A tyrosine on one of the target's helices is the landmark of this binding site. Small residues and leucines follow it along the helix, and loops bearing histidines lie nearby. The target was a DinB-like domain-containing protein from Planctomycetia, possibly a single domain of it, and the binder was a helical miniprotein of 69 residues. All structures and outcomes described here were predicted computationally, and none was tested by experiment.

Target sequence: MPPTGELARIDDELRRAYDGDCWHGPPLLEVLQGITAQTAAAQHPPLTHSIWALVNHLAAWIEVAARRITEWRAINEPDAGNFPPVTDTSDTAWAATLKDLDRQHKALLGVVANLAPEKLDSTVPGKNYAVAVMLHGTSQHYAYHAGQIALLKKLVSK

Starting binder: SDDDDDDDLSAEEYFDRRLSYIQRMFRLANNDDDDFSEEQIVRLLEALDDDDFFDAFFAGDFSDLDDLF

Modelled complex:
């Protein structure tokens, strides 16, 4: 019987999408490199989300993915909303945002590391898809929003 | 239950589709010599600016991006 390496694959995908070697593009941390609080907070109407809002969104949904597994209940959105607001635009607040993103990513890696392999096929409470789909989708979610952030960097640079 | 199950995409198939669109985004973002104007970047970002929750991302149809490439 071939071993199921799906948990190992999920762990590898999450790590690569965050700070590893991605063949499809730069990882999220590389895209975020050099972004200042001012650049992150910049608004560009008619667009609704700044780089900072997208980072908050990522961190919040990583937390939701982890909590759905550890709490095993329906959670429809982050406690602070789909795009948690940016109210303090200081350098200190931006550093704290990046630290929170890193903390949520590492917490999710811990959840994956402790997940029983058979749980991967269980339906996420309140959803119509399996835990495996959510976790693979989380790595895709990193890459998708990293792409948006890269485009926003290009747009708002100088 | 006839052919409906044959149309369901596995998680791997959904990932492959999204990967293609993600690669297109990065190719565009990294092209310093591209003719893409600020207006074209804004238009692309508006098409990507979906207020749907995280879960809708997996069911997302990225075919609208074909008009931008």
């Amino acid at each position: 019987m071939p071993p199921t390496g799906e948990l190992a694959r999920i762990d590898d995908e999450l790590r690569r999408a965050y700070d590893g070697d991605c063949w499809h593009g730069p990882p999220l941390l590389e895209v975020l490199q050099g972004i200042t609080a001012q650049t992150a907070a910049a608004q560009h109407p008619p667009l609704t989300h700044s780089i900072w809002a997208l980072v908050n969104h990522l961190a919040a949904w990583i937390e939701v993915a982890a909590r759905r597994i550890t709490e095993w209940r329906a959670i429809n959105e982050p406690d602070a909303g789909n795009f948690p607001p940016v109210t303090d635009t200081s350098d200190t607040a931006w550093a704290a945002t990046l630290k929170d993103l890193d903390r949520q990513h590492k917490a999710l890696l811990g959840v994956v590391a402790n997940l029983a392999p058979e749980k991967l096929d269980s339906t996420v409470p309140g959803k119509n898809y399996a835990v495996a789909v959510m976790l693979h989708g989380t790595s895709q979610h990193y890459a998708y929003h990293a792409g948006q952030i890269a485009l926003l960097k290009k747009l708002v640079s100088k | 239950s006839d052919d409906d199950d044959d149309d369901d995409l596995s998680a791997e198939e959904y990932f492959d589709r999204r990967l293609s669109y993600i690669q297109r985004m990065f190719r565009l973002a990294n092209n310093d010599d591209d003719d893409f104007s600020e207006e074209q970047i804004v238009r692309l970002l508006e098409a990507l600016d979906d207020d749907d929750f995280f879960d809708a991302f997996f069911a997302g149809d990225f075919s609208d991006l074909d008009d931008l490439f």

In the starting model, the binder's first helix lay against the target's His24 loop and the stretch from Gln140 to Leu151. Its second helix covered Leu47, Leu151 and Leu155, and its third reached Trp61, His141 and the landmark Tyr144. Each mutant was compared with the template, the best design up to that point. Throughout, edited residues belong to the binder and the partners they touch to the target.

The first mutant was F26L/L44Y/F54H. Phe26 had rested between the target's Pro26 loop and Ala146, Gly147 and Ala150, Leu44 on Leu151, and Phe54 on Trp61 and His141. The calculation showed no preference, and the template stayed. Leu26 kept only Ala146 and Gly147, Tyr44 grazed Leu151, and His54 moved to Tyr144. This thinner packing was apparently tolerated.

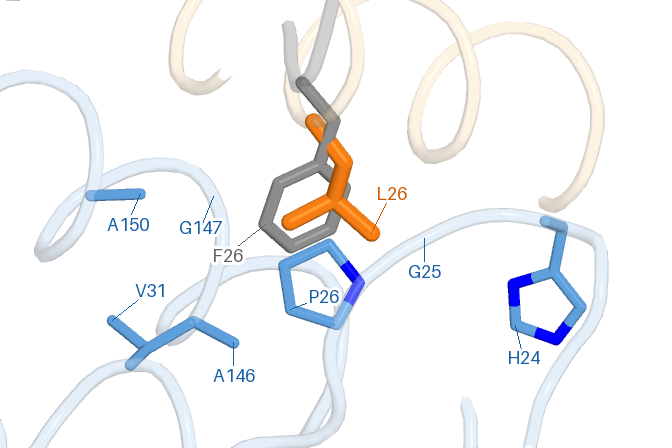
F26L, with the old side chain in gray, the new one in orange and target residues, including Pro26, Ala146 and Gly147, in blue. Throughout, dashed lines are the polar contacts of just the one model drawn; only those that persist from model to model count as bonds in the text.

E12A/F26H/F54Y changed the same two phenylalanines, along with Glu12, which had no steady partner. It ranked level with the template and was set aside. His26 hydrogen-bonded to the backbone of Ala143 and Gly147, while Tyr54 kept the old packing and bonded to Thr138. Such bonds may only repay the cost of taking polar groups out of water.

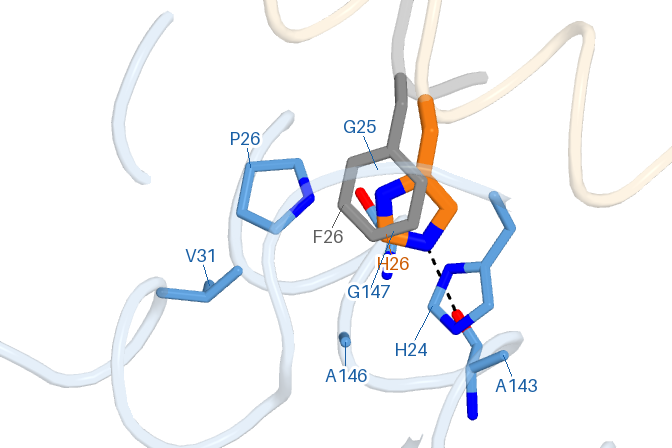
F26H near the target's His24, Ala143, Ala146 and Gly147.

In E46L/F57Q, the replaced Glu46 had lain on Pro46 and Leu47, and Phe57 on Gln140, His141 and Tyr144. The ranking hardly moved, leaving the template in place. Leu46 kept the same partners and Gln57 had no steady one, suggesting that the ring at 57 contributed little in this pose.

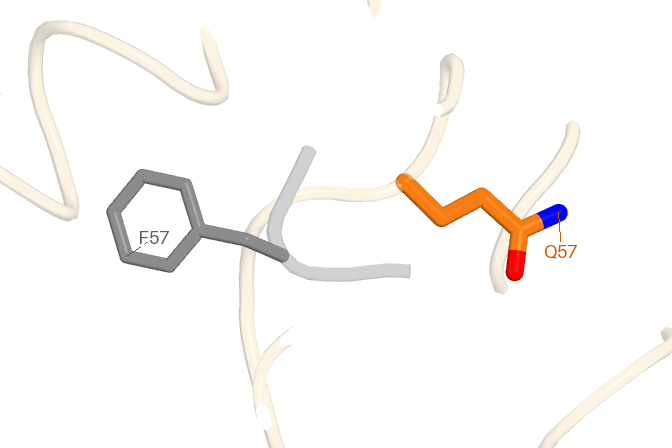
F57Q, with the old binder laid onto the new pose and no target residue close enough to be drawn.

A11I/F26E enlarged Ala11, which skimmed Val133, and put a charge in place of Phe26 beside the Pro26 loop. It was computed to be neutral and was not kept. Ile11 packed against Val133, whereas Glu26 only brushed the loop and Ala143. A gain may have offset a loss, or neither may have mattered much.

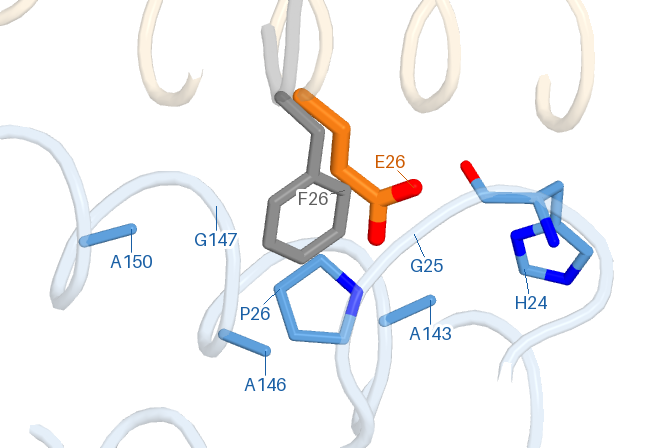
F26E beside the target's His24, Gly25, Pro26 and Ala143.

I22L/L45F altered two aliphatic residues: Ile22, set among His24, Ala143 and Tyr144, and Leu45, among Leu47, Gln148, Leu151 and Leu152. The calculation disfavored the pair, which was dropped. The mutant could not be placed on the target with confidence, so its contacts offered no explanation. Either site might be sensitive to side-chain shape.

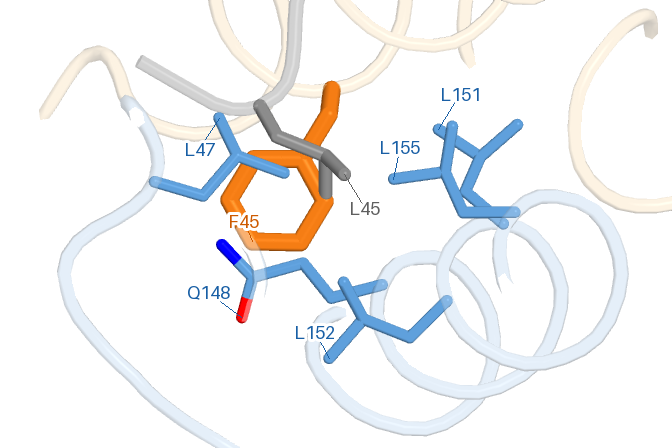
L45F with the target's Leu47, Gln148, Leu151, Leu152 and Leu155.

Next came D49E/F54W/F62E. Asp49 had hydrogen-bonded to Thr48 and His49, Phe54 had touched Trp61 and His141, and Phe62 had leaned on Tyr144. This mutant ranked far higher and became the template. The pose shifted, with Trp54 spread across Gly137, Gln140, His141 and Tyr144, and Glu62 now beside Asn128. Glu49 packed along Leu47 to His49 and bonded to the backbone of Thr48 and His49, as well as to the Thr48 side chain. A broad indole suits the surface left open by a glycine, and a longer acid may reach the loop more easily, but the credit could not be divided among the edits.

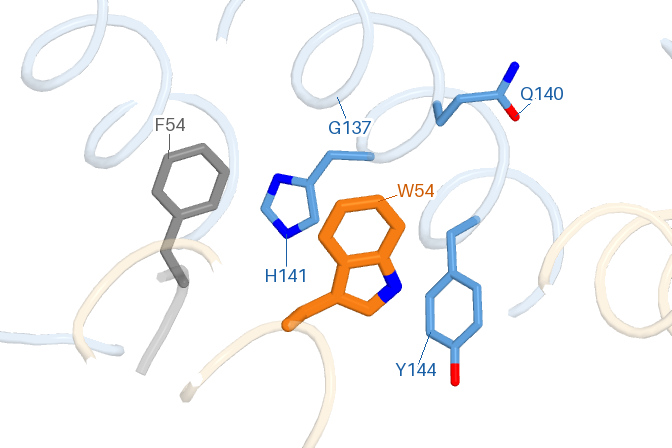
F54W against the target's Gly137, Gln140, His141 and Tyr144, with the old binder laid onto the new pose.

L19R/Y21Q acted on the first helix, where Leu19 now grazed His24 and Tyr21 packed on Tyr144. The edits were computed to be favorable and were carried forward. Arg19 lay against Trp23, while Gln21 kept only a light touch on Tyr144. Arginine often pairs well with an indole face, a plausible source of the gain, though neither edit was tested alone.

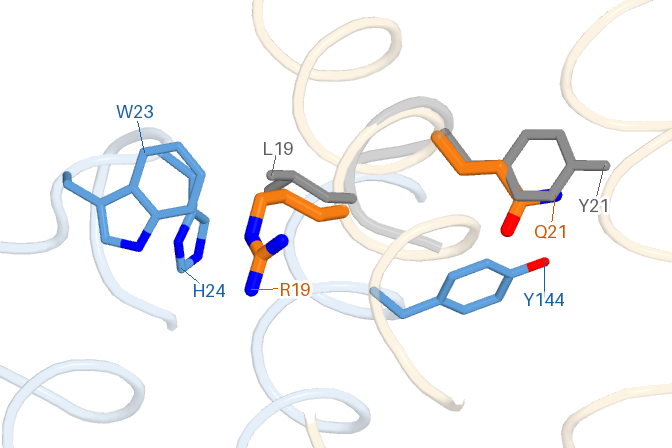
L19R and Y21Q with the target's Trp23, His24 and Tyr144.

E49D/E62L shortened Glu49, which held the Thr48 loop, and replaced Glu62, which lightly touched Gly126 and Asn128. It ranked lower and was discarded. Asp49 left the loop and merely skirted Tyr144 and Gln148, while Leu62 packed on Tyr129 and made a backbone hydrogen bond with Asn128. Aspartate had reached the loop in the starting pose, so the shifted pose probably needed the extra methylene, although Leu62 may have shared the blame.

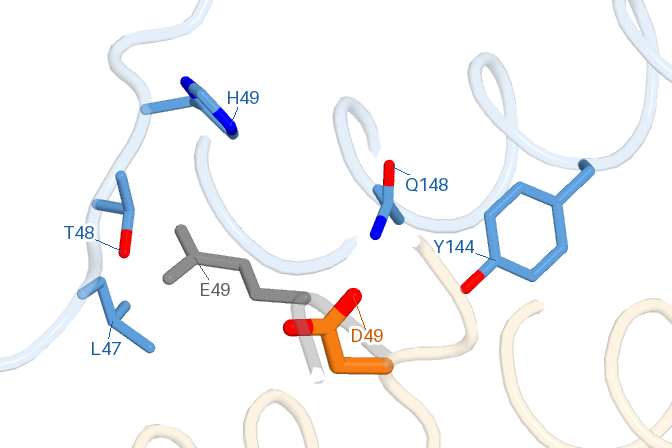
E49D with the target's Leu47, Thr48, His49, Tyr144 and Gln148.

In I22R/N31H, arginine replaced the isoleucine seated on His24, Ala143 and Tyr144, and histidine replaced a loop asparagine just touching Lys154. The calculation strongly disfavored this mutant, and the template stood. Arg22 retained only Tyr144, and the binder's Phe15 lost Gly137 and Gln140, although His31 made a backbone hydrogen bond with Lys154. A long, charged side chain in a compact seat was the likelier cause.

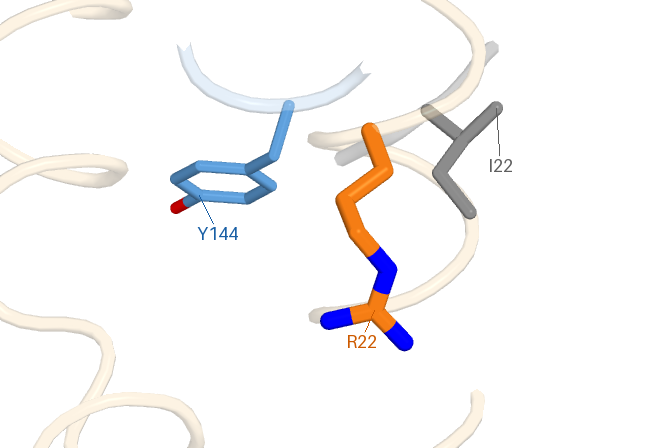
I22R beside the target's Tyr144, with the old binder laid onto the new pose.

E38M/L48W changed both ends of the second helix. Glu38 had touched Leu155, and Leu48 had packed on Tyr144 and bonded to it through the backbone. The result was computed to be unfavorable, and neither edit was kept. Met38 added Lys158. Trp48 preserved the hydrogen bond but packed on Leu151 instead, a contact that the binder's Ile41 lost. The indole may have been too bulky for the space beside Tyr144.

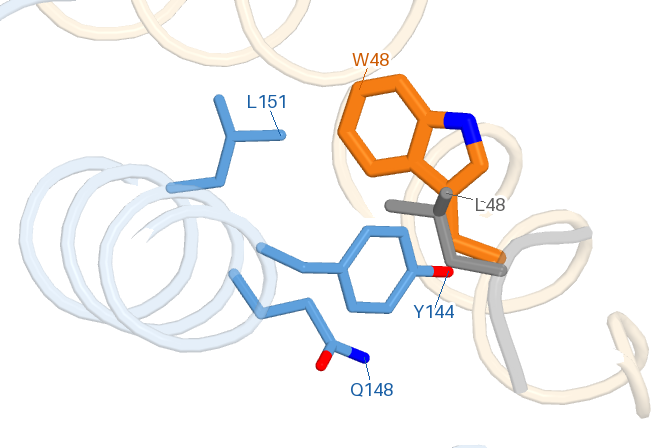
L48W among the target's Tyr144, Gln148 and Leu151.

F26Y/D64E added a hydroxyl to Phe26, which spanned the His24 loop, Val31 and the helix around Gly147, and lengthened Asp64, which had no regular partner. The two designs ranked about equally, so the template remained. Tyr26 gave up the helix and bonded to the backbone of Pro26, seemingly an even trade. Glu64 stayed clear of the target.

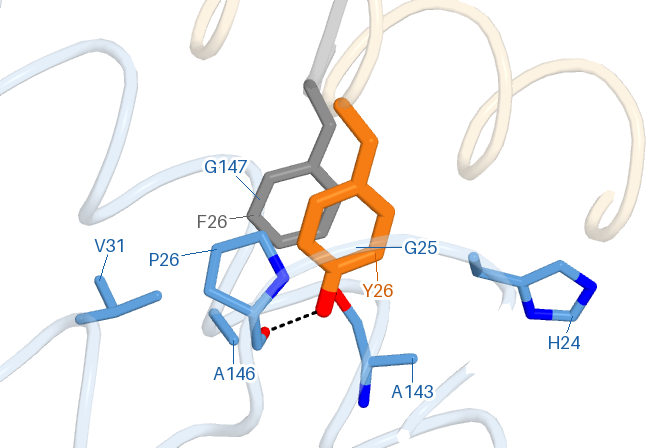
F26Y near the target's His24, Gly25, Pro26 and Gly147.

F15D/F58M removed two rings. Phe15 had covered Val133, His136, Gly137 and Gln140, and Phe58 had packed on Trp61 and His141, with backbone bonds to Arg68 and Lys127. The calculation was indifferent, and the edits were not adopted. Met58 kept the same packing partners, as a flexible hydrophobic residue can. Asp15 made only a hydrogen bond to Gln140, and the contacts did not explain why this cost so little.

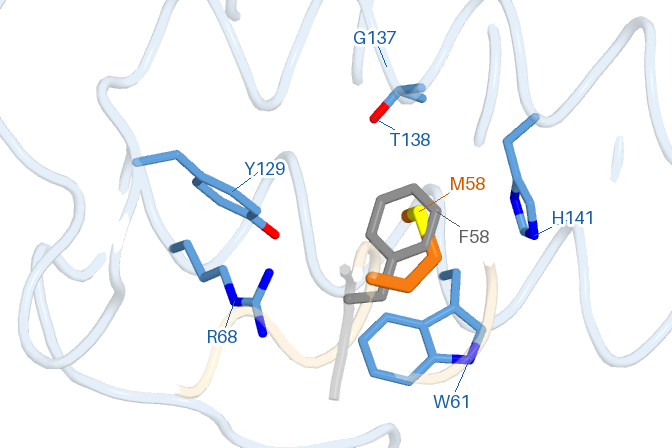
F58M with the target's Trp61, Arg68, Tyr129 and His141.

N31S/D61T concerned two loop residues, Asn31 at the edge of Lys154 and Asp61 at the edge of Gly126 and Lys127. The calculation favored this mutant, making it the new template. Ser31 formed a backbone hydrogen bond with Lys154, and the binder's Asp33 gained a salt bridge to the same lysine, while Thr61 had no steady contact. His31 had made the backbone bond too, so the salt bridge, perhaps allowed by a resettled loop, was the more telling difference. A contribution from Thr61 could not be excluded.

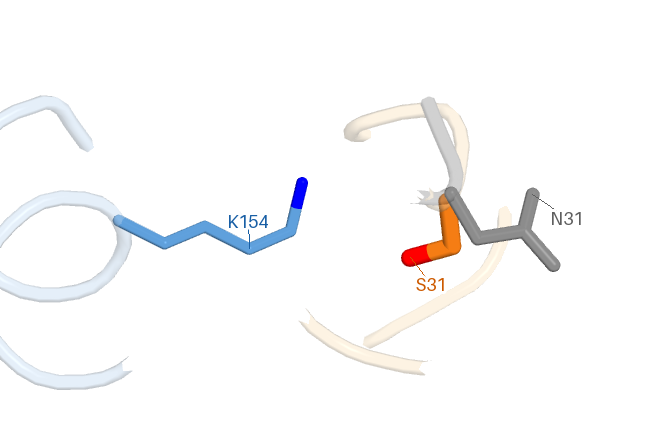
N31S next to the target's Lys154.

In D8N/E46Q/A59S, Asp8 had been free of the target, Glu46 had rested on Pro46 and Leu47, and Ala59 on Trp61. No real change in rank followed, and the template was retained. Each new residue behaved like its predecessor. Since leucine had also served at 46, that contact probably did not depend on charge.

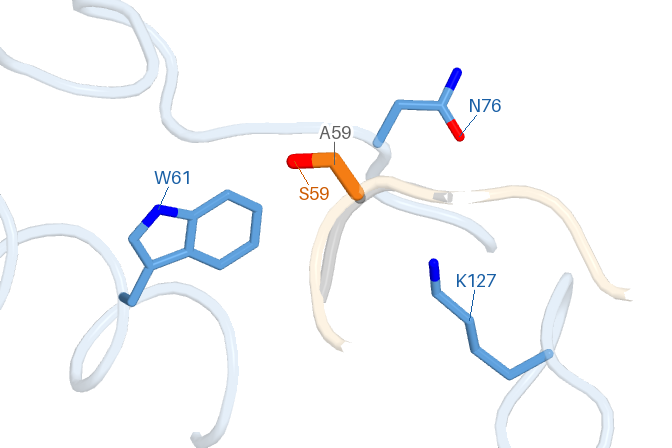
A59S near the target's Trp61, Asn76 and Lys127.

L44Y/L48N replaced the leucines lying on Leu151 and Tyr144, respectively. It was disfavored and went no further. Tyr44 still packed on Leu151, but Asn48 scarcely reached Tyr144, and the binder's Ala29 and Asp33 lost their bonds to Lys154. L44Y had appeared earlier in a neutral mutant, which pointed tentatively to position 48, where both a larger and a more polar residue had now accompanied a fall.

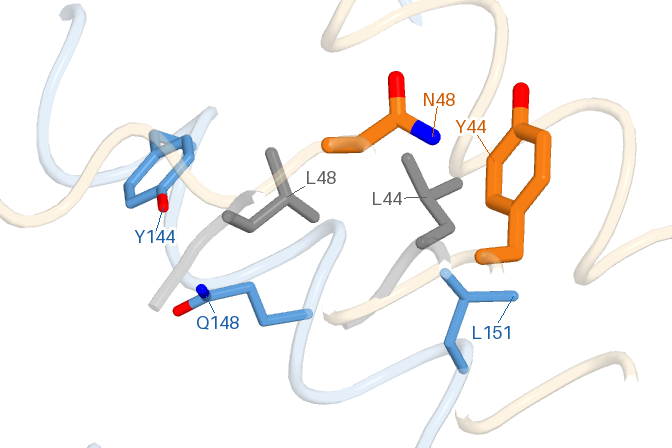
L48N and L44Y with the target's Tyr144, Gln148 and Leu151.

M25F/F26H changed neighbors on the first helix. Met25 had stretched across Tyr144, Gly147, Gln148 and Leu151, and Phe26 from His24 to Ala150. This mutant ranked below the template and was rejected. Phe25 held only Leu151, while His26 made the same backbone contacts as when it had been tolerated. The likelier fault was therefore a rigid ring failing to follow the surface as methionine did.

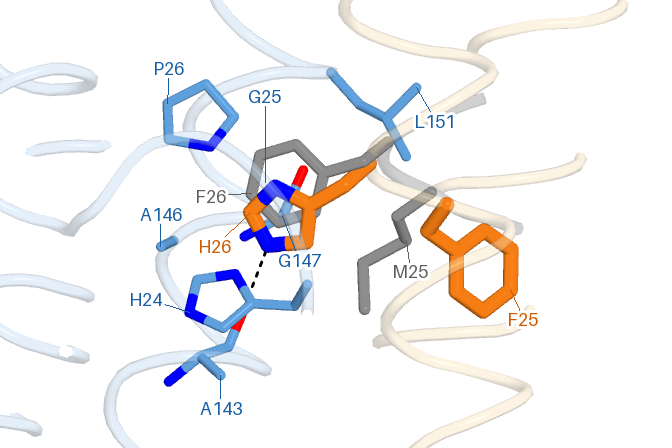
F26H and M25F with the target's His24, Ala143, Gly147 and Leu151.

E38D/F57L/E62A trimmed Glu38, on Leu155 and Lys158, Phe57, now on Tyr129, Val133, Met134 and Gly137, and Glu62, on Asn128. It was computed to be highly unfavorable and was not kept. Asp38 retained its partners, Ala62 made a backbone bond with Asn128, and Leu57 held Tyr129 alone. The ring at 57, dispensable in the starting pose, may have become important in its new seat. Both mutants that replaced Glu62 had ranked lower, however, so that residue might also have mattered.

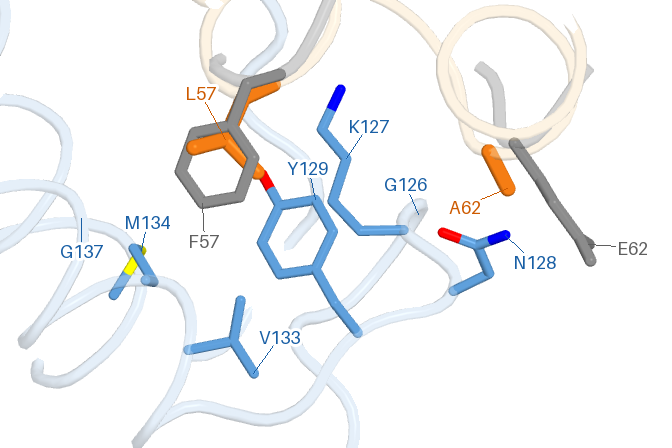
F57L and E62A with the target's Asn128, Tyr129, Val133, Met134 and Gly137.

D8N/A59S revisited the unengaged Asp8 and the alanine on Trp61, leaving Glu46 alone. It was neither favored nor disfavored, and the template held. Asn8 brushed Thr123, Asn128 and Tyr129, Ser59 stayed on Trp61, and the binder's Tyr14 bonded to Asn128. These peripheral contacts seemed to add little.

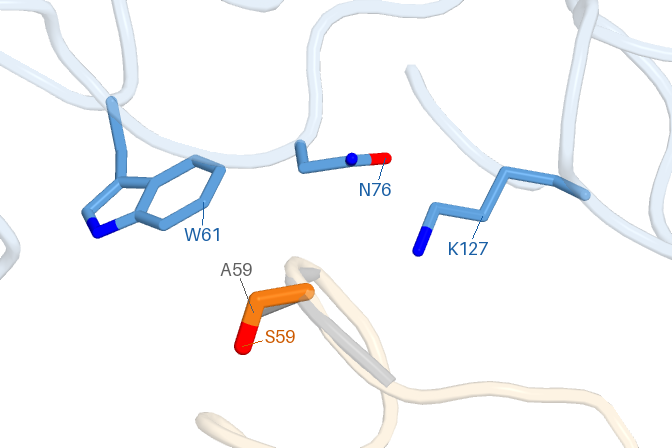
A59S with the target's Trp61, Asn76 and Lys127.

D8P/A29G paired another edit of the contact-free Asp8 with one at Ala29, which packed on Ala150 and bonded through its backbone to Lys154. The mutant ranked far lower and was abandoned. Pro8 found no partner, and Gly29 made only glancing contact with Ala150, Leu151 and Lys154. The binder's Leu28 lost Leu151, and its Asp33 lost the salt bridge. Glycine removes a methyl group and loosens helices, so it probably unsettled this end of the first helix, though an effect of the proline remained possible.

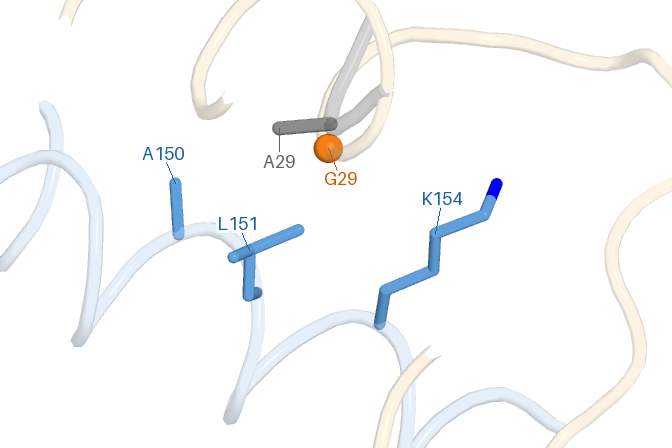
A29G beside the target's Ala150, Leu151 and Lys154.

The best design overall carried L19R/Y21Q/N31S/D49E/F54W/D61T/F62E. It ranked far higher than the starting binder, and its interface was predicted with confidence.

Final binder: SDDDDDDDLSAEEYFDRRRSQIQRMFRLANSDDDDFSEEQIVRLLEALEDDDFWDAFFAGTESDLDDLF

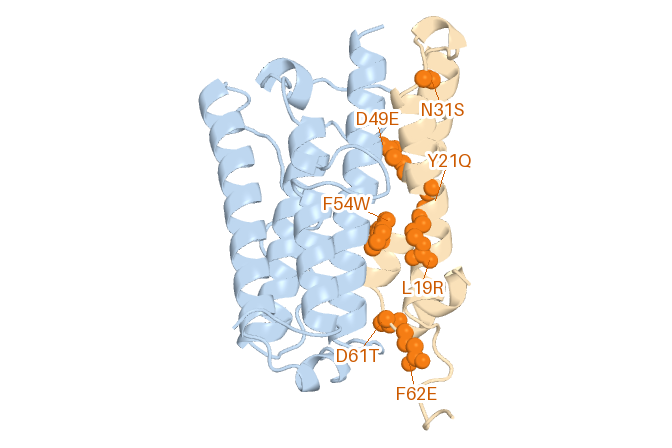
The final complex, with the target in pale blue, the binder in pale orange and the side chains that differ from the start as orange spheres.

Taken together, the predictions favored a closely fitted hydrophobic cover for the target helix bearing Tyr144: on the binder, a branched Ile22, a flexible Met25, leucines at 45 and 48, and a broad Trp54, with Phe57 over Val133 and Met134. Around this core they favored a glutamate at 49 long enough to reach the Thr48 and His49 backbone, Arg19 against the target's Trp23, and Ala29, Ser31 and Asp33 gathered at its Lys154. Binder positions 15, 26, 46, 58 and 59 tolerated the substitutions tried, so extensive contact alone did not mark a residue as essential. The edits to avoid, on this computed evidence, were a charge at 22, a ring at 25 or 45, glycine at 29, a bulky or polar residue at 48 and, in the final pose, shorter side chains at 49 and 57 or loss of Glu62. Because every mutant combined edits, each of these assignments remained an inference.